Target, an XRE-family transcriptional regulator from Kosmotoga: MKKLNELKKMKQKLEKLSEKPELEEYVPSAEEDALEEFILEVIERRAELKISQKKLAKILGTTQSVISRFENMGRKPGYEFIKRISEALGGKLMITLNGDYAVVVPTELRERVDELANKEGLTPKEFLNLLISESLNNWEHRHKKISQEEIII

Starting binder, a 69-residue minibinder: SKVSLDEYRSAARTSTNIVETFIDLVEKGDEKGIKRQIKVAKAMVKILEQNPAYREIRFPLTQSISLLQ

Modelled complex:
Amino acid sequence: MKKLNELKKMKQKLEKLSEKPELEEYVPSAEEDALEEFILEVIERRAELKISQKKLAKILGTTQSVISRFENMGRKPGYEFIKRISEALGGKLMITLNGDYAVVVPTELRERVDELANKEGLTPKEFLNLLISESLNNWEHRHKKISQEEIII
Amino acid sequence: SKVSLDEYRSAARTSTNIVETFIDLVEKGDEKGIKRQIKVAKAMVKILEQNPAYREIRFPLTQSISLLQ
Repeated sequence: MKKLNELKKMKQKLEKLSEKPELEEYVPSAEEDALEEFILEVIERRAELKISQKKLAKILGTTQSVISRFENMGRKPGYEFIKRISEALGGKLMITLNGDYAVVVPTELRERVDELANKEGLTPKEFLNLLISESLNNWEHRHKKISQEEIII
Repeated sequence: SKVSLDEYRSAARTSTNIVETFIDLVEKGDEKGIKRQIKVAKAMVKILEQNPAYREIRFPLTQSISLLQ
């Protein structure tokens, strides 16, 4: 009974999305809800590791009901919960402030970044920031002609 | 990561049908059918993952899988 009610709610959400009336090409929402993305990652990562809600609850010292409510947005988690669930699934929580960008370095590049950063006496973060700055300056220098292109009259 | 309205509506409708099938299988108590439908739903999630425009569709579909695992 409880599962059926939740499935019906999910069906209703999906039905509303299929009925959007806009005539233009759909542009993705600029708003991302960080909590929703985190929930998706928890569900997907848990499934990859073949960890049930019950098993994850045991690891976290909580109940399956708490995990289920979290994954179905029935309960707002505190920071410590988010941190522990991330770590239990092999992740690391990252927080950005003031509009900083965060990007994932592809796995195949990670060792190269680590090695080059170490050679320069920098952390991987410091090295990447330096590399990005230099690359942007070079890009802007080489492409300023294009963006400042002469107006042909 | 632009998606046409037709593609978006089609993805949403397909995902609706997947969840409606979950509802029917749960009502029947068809456990083998539920396990097969989970594979179908996961395949759809993989398709939806390729474009962030589908996030609003992907989320309730993924939650439905979570309820049944």

The site comprised the target's first helix (Lys3 to Glu19), the following loop, a helical stretch from Asp33 to Ala47, and Glu71 to Met73. All structures and binding outcomes here came from computational prediction, and none was measured experimentally. Each variant was compared with the template, the best design up to that point. The first template was the starting binder, which could not be placed reliably on the target.

## Variant 1

Glutamine in place of Arg9 and valine in place of Ala12, both in the binder's first helix, left predicted binding about the same. Val12 rested against target Leu17 and Ser18, while Gln9 only grazed Ser18 and Pro21. These contacts brought no evident advantage, and neither substitution was kept.

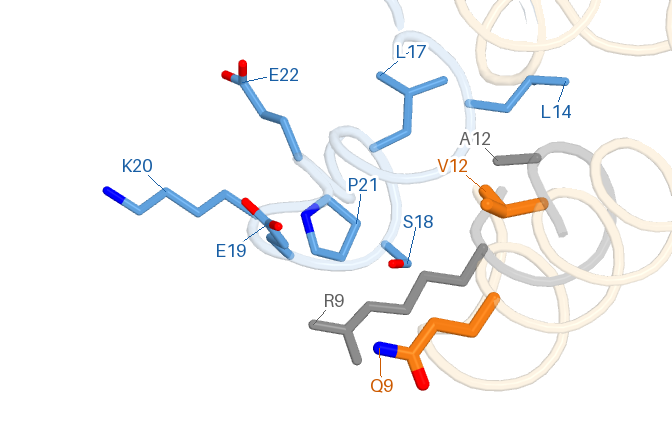
Glutamine at 9 and valine at 12 near target Leu17, Ser18 and Pro21, with old side chains gray, new ones orange and target residues blue. The close-ups each come from a single predicted structure, whose polar contacts are dashed; a bond that most other predictions lack is treated as absent in the text.

## Variant 2

Aspartate in place of Glu20 (first helix) and tyrosine in place of Ser66 (third helix) made no appreciable difference in silico. The binder's position remained uncertain, so no contacts could be assigned to either residue. The template was unchanged.

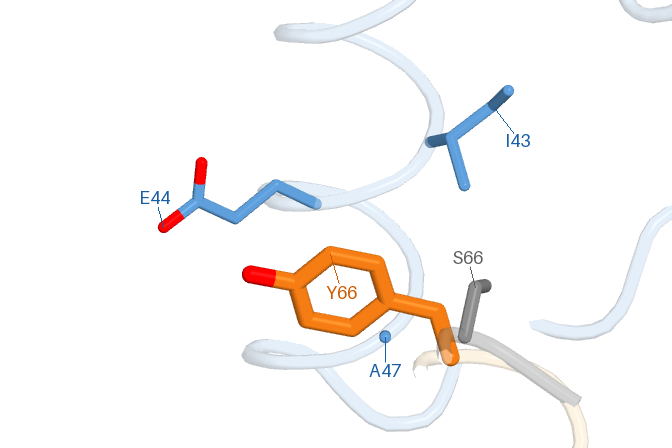
Tyrosine in place of Ser66 near target Ile43, Glu44 and Ala47, with the old binder laid onto the new pose.

## Variant 3

With glutamine in place of Leu5, early in the first helix, affinity was expected to stay much as it was. The new amide side chain lay against target Pro21 and hydrogen-bonded to its backbone. This foothold on the loop was apparently insufficient, and Leu5 was retained.

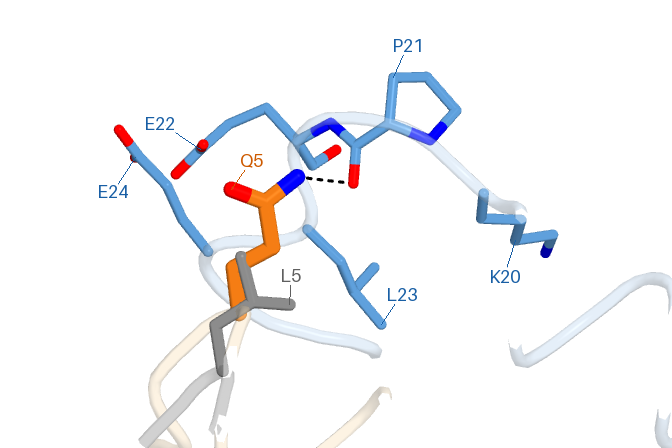
Glutamine in place of Leu5 beside target Lys20 to Glu24.

## Variant 4

Phenylalanine in place of Tyr8 was predicted to be neutral. Removing the hydroxyl from this first-helix ring left the binder without a dependable placement, so little could be learned about the position. Tyr8 stayed.

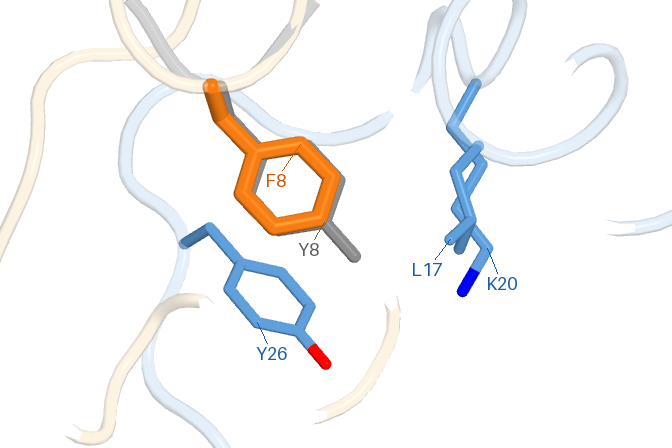
Phenylalanine in place of Tyr8 near target Leu17, Lys20 and Tyr26.

## Variant 5

Alanine in place of Val45 (second helix) and histidine in place of Phe59 (third helix) were predicted to improve binding. The binder now took up a defined position, with His59 against target Leu40 and Met73 and hydrogen-bonded to the Glu71 backbone. Histidine offers a flat ring, as phenylalanine does, but adds nitrogens capable of such a bond. Ala45 had no consistent target contact, although an indirect contribution could not be excluded. This variant became the template.

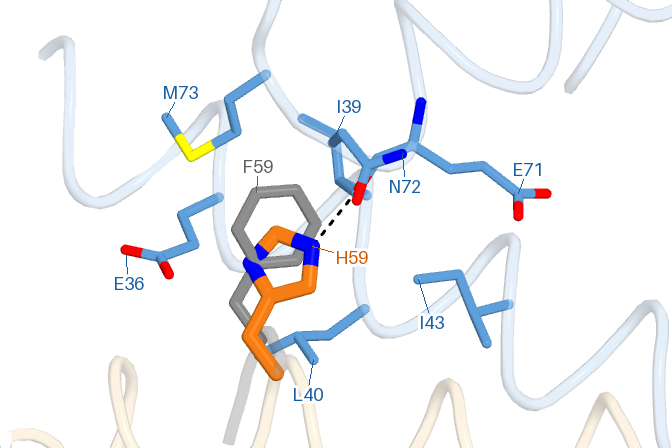
Histidine in place of Phe59 among target Leu40, Glu71, Asn72 and Met73.

## Variant 6

A variant with arginine in place of Ala12 and lysine in place of Glu27 underperformed in silico. In the template, these first-helix residues had touched the target's first helix, Ala12 at Leu17 and Ser18, and Glu27 at Leu4. The variant could no longer be placed reliably. Arginine may have been too bulky for the close approach at 12, or the added positive charge may have suited this lysine-rich helix poorly. Both were discarded.

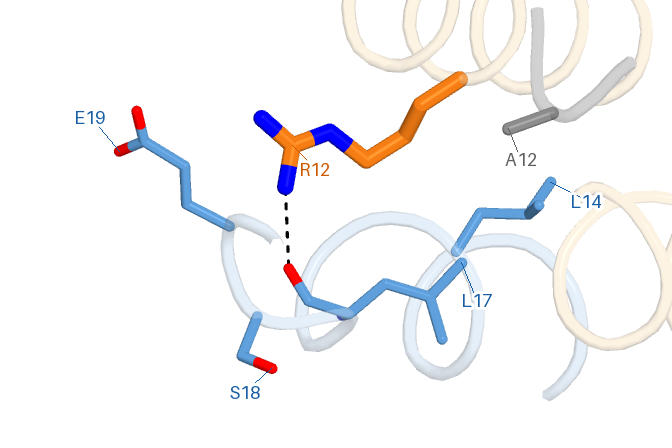
Arginine in place of Ala12 near target Leu14, Leu17 and Ser18.

## Variant 7

Isoleucine in place of Phe22, in the first helix, had little effect on predicted affinity. Both side chains contacted target Leu7, suggesting that an aromatic ring was not required. Binder Thr16 gained a hydrogen bond to the target's Glu15 backbone, but binder Val19 and Leu68 lost touch with Leu7, and Ile57 with Leu14. Phe22 was kept.

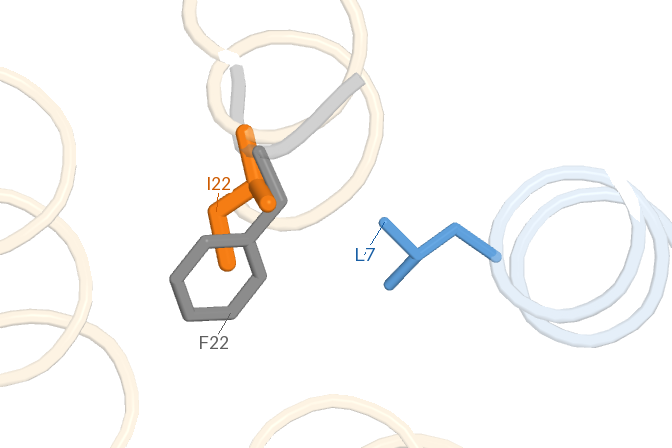
Isoleucine in place of Phe22 beside target Leu7.

## Variant 8

Glutamate in place of Lys2 and lysine in place of Arg55 were together expected to hurt binding. Lys2, in the binder's opening loop, had touched target Glu25. Arg55, in the third helix, had lain along target Glu36 and Leu40 and formed salt bridges with Asp33 and Glu37. The modelled placement now became uncertain. Because lysine preserved the charge at 55, repulsion between the new Glu2 and target Glu25 was a plausible cause, though untested alone. The template stood.

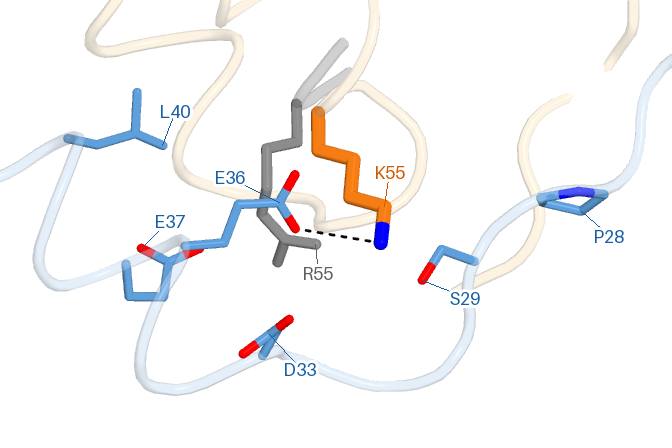
Lysine in place of Arg55 near target Asp33, Glu36, Glu37 and Leu40.

## Variant 9

Lysine in place of Pro52 and alanine in place of Ser64, both in the third helix, were expected to enhance affinity. Pro52 had made no lasting target contact, whereas Lys52 formed a salt bridge with target Asp33. Ala64, like the serine, only brushed target Leu7 and Met10. Binder His59 also reached target Glu36, while binder Leu67 left Glu6. The new charge pair offered one explanation and alanine's preference for helices another. Both substitutions were carried forward.

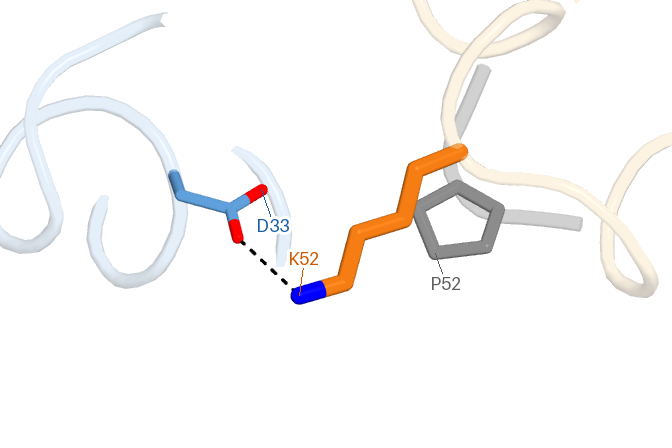
Lysine in place of Pro52 with target Asp33.

## Variant 10

Methionine in place of Val19 (first helix) and isoleucine in place of Arg55 left the design performing comparably in silico. Met19 kept valine's contacts with target Lys11 and Leu14 but exchanged Leu7 for Met10, and binder Val26 reached Leu7. Ile55 gave up salt bridges to target Asp33, Glu36 and Glu37, yet still lay against Glu36, Glu37 and Leu40. Nonpolar contact may therefore have stood in for charge at 55, unless Met19 masked a loss. Neither was adopted.

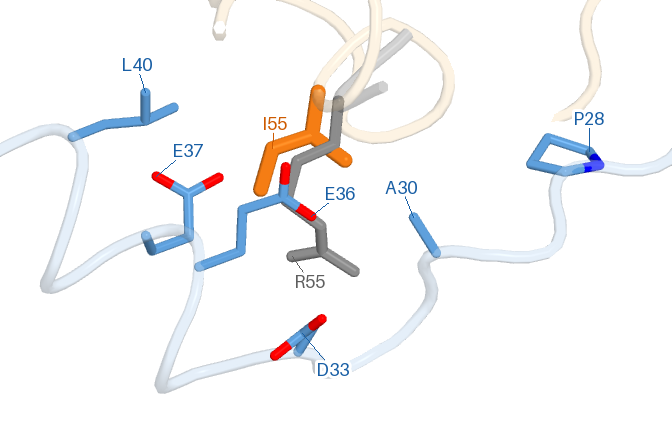
Isoleucine in place of Arg55 near target Asp33, Glu36, Glu37 and Leu40.

## Variant 11

Serine in place of Arg55 and histidine in place of Arg58 were predicted to impair binding severely. Both third-helix arginines had rested on target Leu40, with Arg55 pairing with Asp33, Glu36 and Glu37, and Arg58 with Glu37. Without them, no trustworthy placement emerged. Serine lacks the bulk that isoleucine had preserved, and histidine is shorter than arginine and mostly uncharged, so the pair probably sacrificed both surface contact and electrostatic attraction. The arginines were retained.

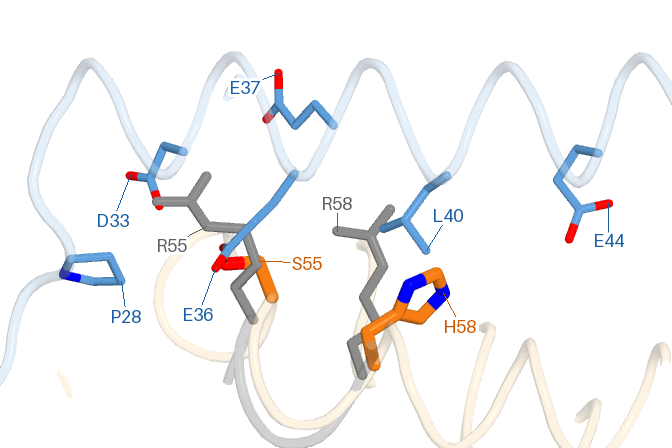
Serine at 55 and histidine at 58 near target Asp33, Glu36, Glu37 and Leu40.

## Variant 12

With lysine in place of Ala53 and alanine in place of Ser66, both in the third helix, the variant far outperformed the template in silico. Lys53 skimmed target Glu24 and Tyr26, where alanine had made no consistent contact. Ala66 gave up serine's hydrogen bond to target Arg46 and lightly touched Ile43, Arg46 and Ala47.

Elsewhere, binder Leu5 gained contact with target Pro21, Lys52 with Tyr26, and Thr16 with the Glu15 backbone, while binder Arg55 lay less closely against Asp33 and His59 left Glu36. These shifts did not readily explain so large a gain, although added positive charge near an acidic loop and a more stable helix may have contributed. This became the template.

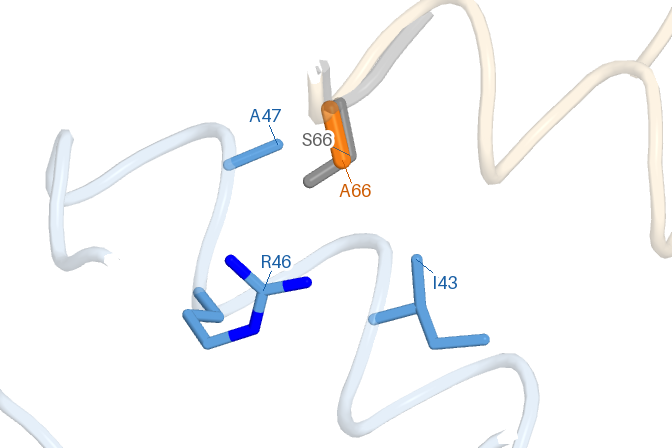
Alanine in place of Ser66 near target Ile43, Arg46 and Ala47.

## Variant 13

Lysine in place of Glu49, in the second helix, was predicted to boost binding. The glutamate had sat close to target Glu44, bringing like charges together, and lysine formed a salt bridge with that same residue. Turning repulsion into attraction most likely accounted for the gain, which came despite binder Lys52 and Arg55 losing contact with target Tyr26. Lys49 was carried forward.

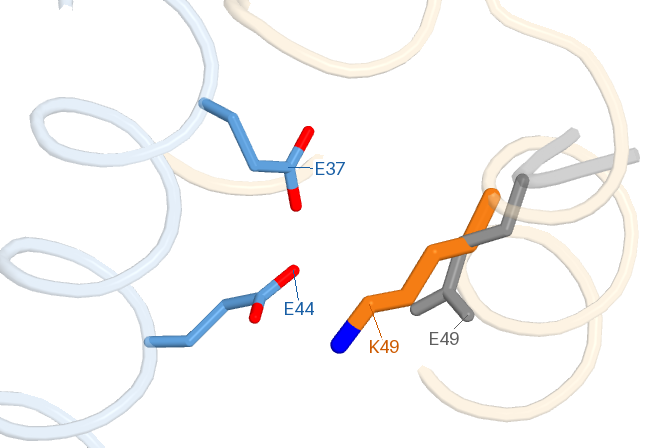
Lysine in place of Glu49 near target Glu37 and Glu44.

## Variant 14

Asparagine in place of Arg58 and valine in place of Pro60, both in the third helix, were expected to reduce affinity sharply. Arg58 had bridged target Glu37 and Glu44 across Leu40, whereas the short, neutral asparagine scarcely reached Leu40. Val60 kept proline's contacts with target Met10 and Leu14 and added Lys13. Binder Arg55 also lost its salt bridge to Glu37, and Arg13 its hold on target Ser18. The missing charge pairs seemed the likelier cause, though replacing proline could have altered the helix. Both were rejected.

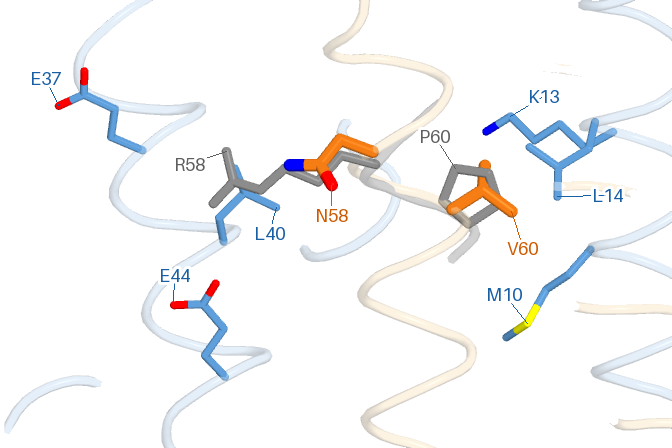
Asparagine at 58 and valine at 60 near target Met10, Leu14, Glu37, Leu40 and Glu44.

## Variant 15

Leucine in place of Gln63, in the third helix, was expected to help binding. Glutamine had touched target Met10 and hydrogen-bonded to Asn72. Leucine lost that bond but contacted both Met10 and Ile43, spanning two target helices, and binder Lys52 and Arg55 regained target Tyr26. A nonpolar side chain apparently suited this hydrophobic spot better than an amide. Leu63 entered the template.

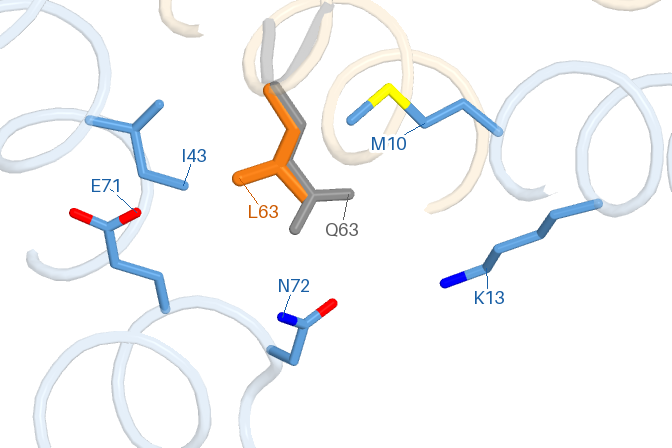
Leucine in place of Gln63 near target Met10, Ile43 and Asn72.

## Variant 16

Predicted binding was greatly diminished by arginine in place of Lys52 and tyrosine in place of Ile57, both in the third helix. Arg52 preserved the salt bridge to target Asp33 but lost Tyr26. Tyr57 kept isoleucine's contact with target Leu14 and also reached Leu17, hydrogen-bonding to its backbone. However, binder Tyr8 lost target Leu17 and Lys20, and Leu5 lost Glu22. The larger ring may have displaced the binder's first helix, although Arg52 could have shared responsibility. Neither was kept.

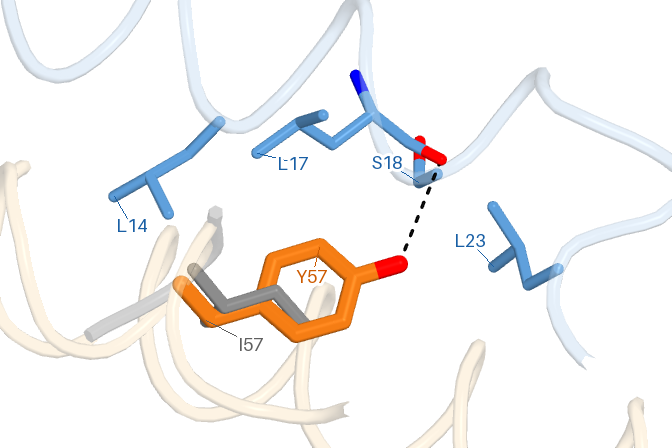
Tyrosine in place of Ile57 near target Leu14, Leu17 and Leu23.

## Variant 17

Aspartate in place of Arg9, in the first helix, caused the design to underperform markedly in silico. Arginine had lain against target Ser18 and hydrogen-bonded to the Lys20 backbone, whereas aspartate made only glancing contact with Ser18. Contacts from binder Tyr8 to Lys20, Thr16 to Glu15 and Lys52 to Tyr26 also disappeared. Aspartate cannot donate that hydrogen bond, and its charge may have been unwelcome near target Glu19 and Glu22. Glutamine had been neutral here, but in a double substitution on a template with no defined placement. Arg9 was retained.

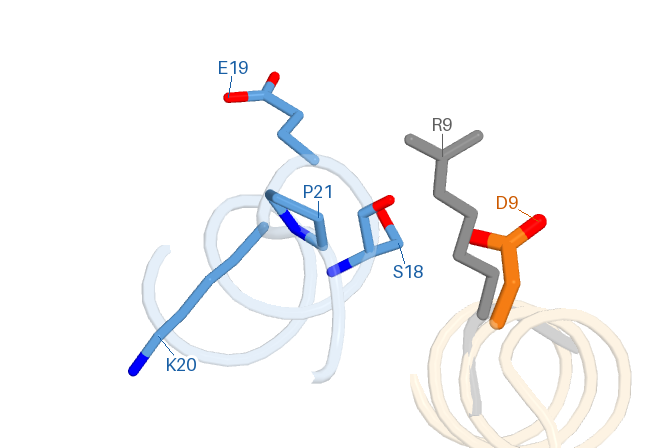
Aspartate in place of Arg9 beside target Ser18 to Pro21.

## The resulting design

Variant 15 was the best design overall, far outperforming the starting binder in silico and giving a confidently predicted interface. It carried Ala45, Lys49, Lys52, Lys53, His59, Leu63, Ala64 and Ala66.

Final binder: SKVSLDEYRSAARTSTNIVETFIDLVEKGDEKGIKRQIKVAKAMAKILKQNKKYREIRHPLTLAIALLQ

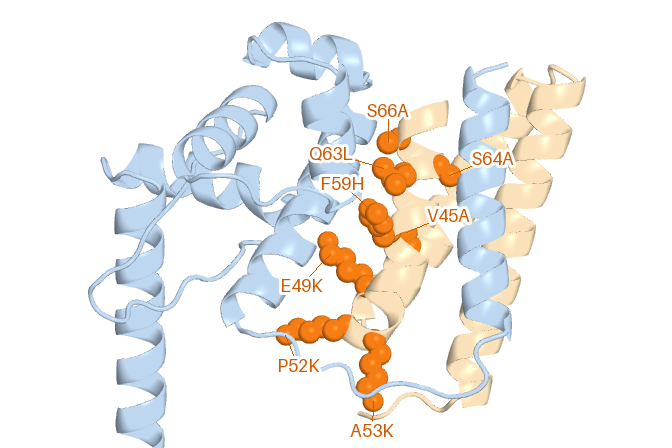
The final complex, with the target pale blue, the binder pale orange and side chains differing from the start as orange spheres.

The predictions favored long, positively charged side chains facing the target's acidic stretch from Asp33 to Glu44. The clearest case was binder Lys49, supported by Lys52 and Arg58, which were tested only in paired substitutions. Position 55 tolerated isoleucine as well as arginine. Beside this charged patch, the models favored His59 against target Leu40 and the Glu71 backbone, nonpolar Leu63 between target Met10 and Ile43, and a small Ala66 near target Ala47, though only Leu63 was tested alone.

Along the target's first helix, binder Val19, Phe22, Ile23, Ile57, Pro60, Leu67 and Leu68 covered the hydrophobic strip of Leu4, Leu7, Met10 and Leu14. Binder Leu5, Tyr8 and Arg9 held the following loop. The predictions argued most directly against acidic residues at binder positions 9 and 49. With less certainty, they also disfavored an acid at 2, shortening Arg58, and bulky replacements at 12 or 57.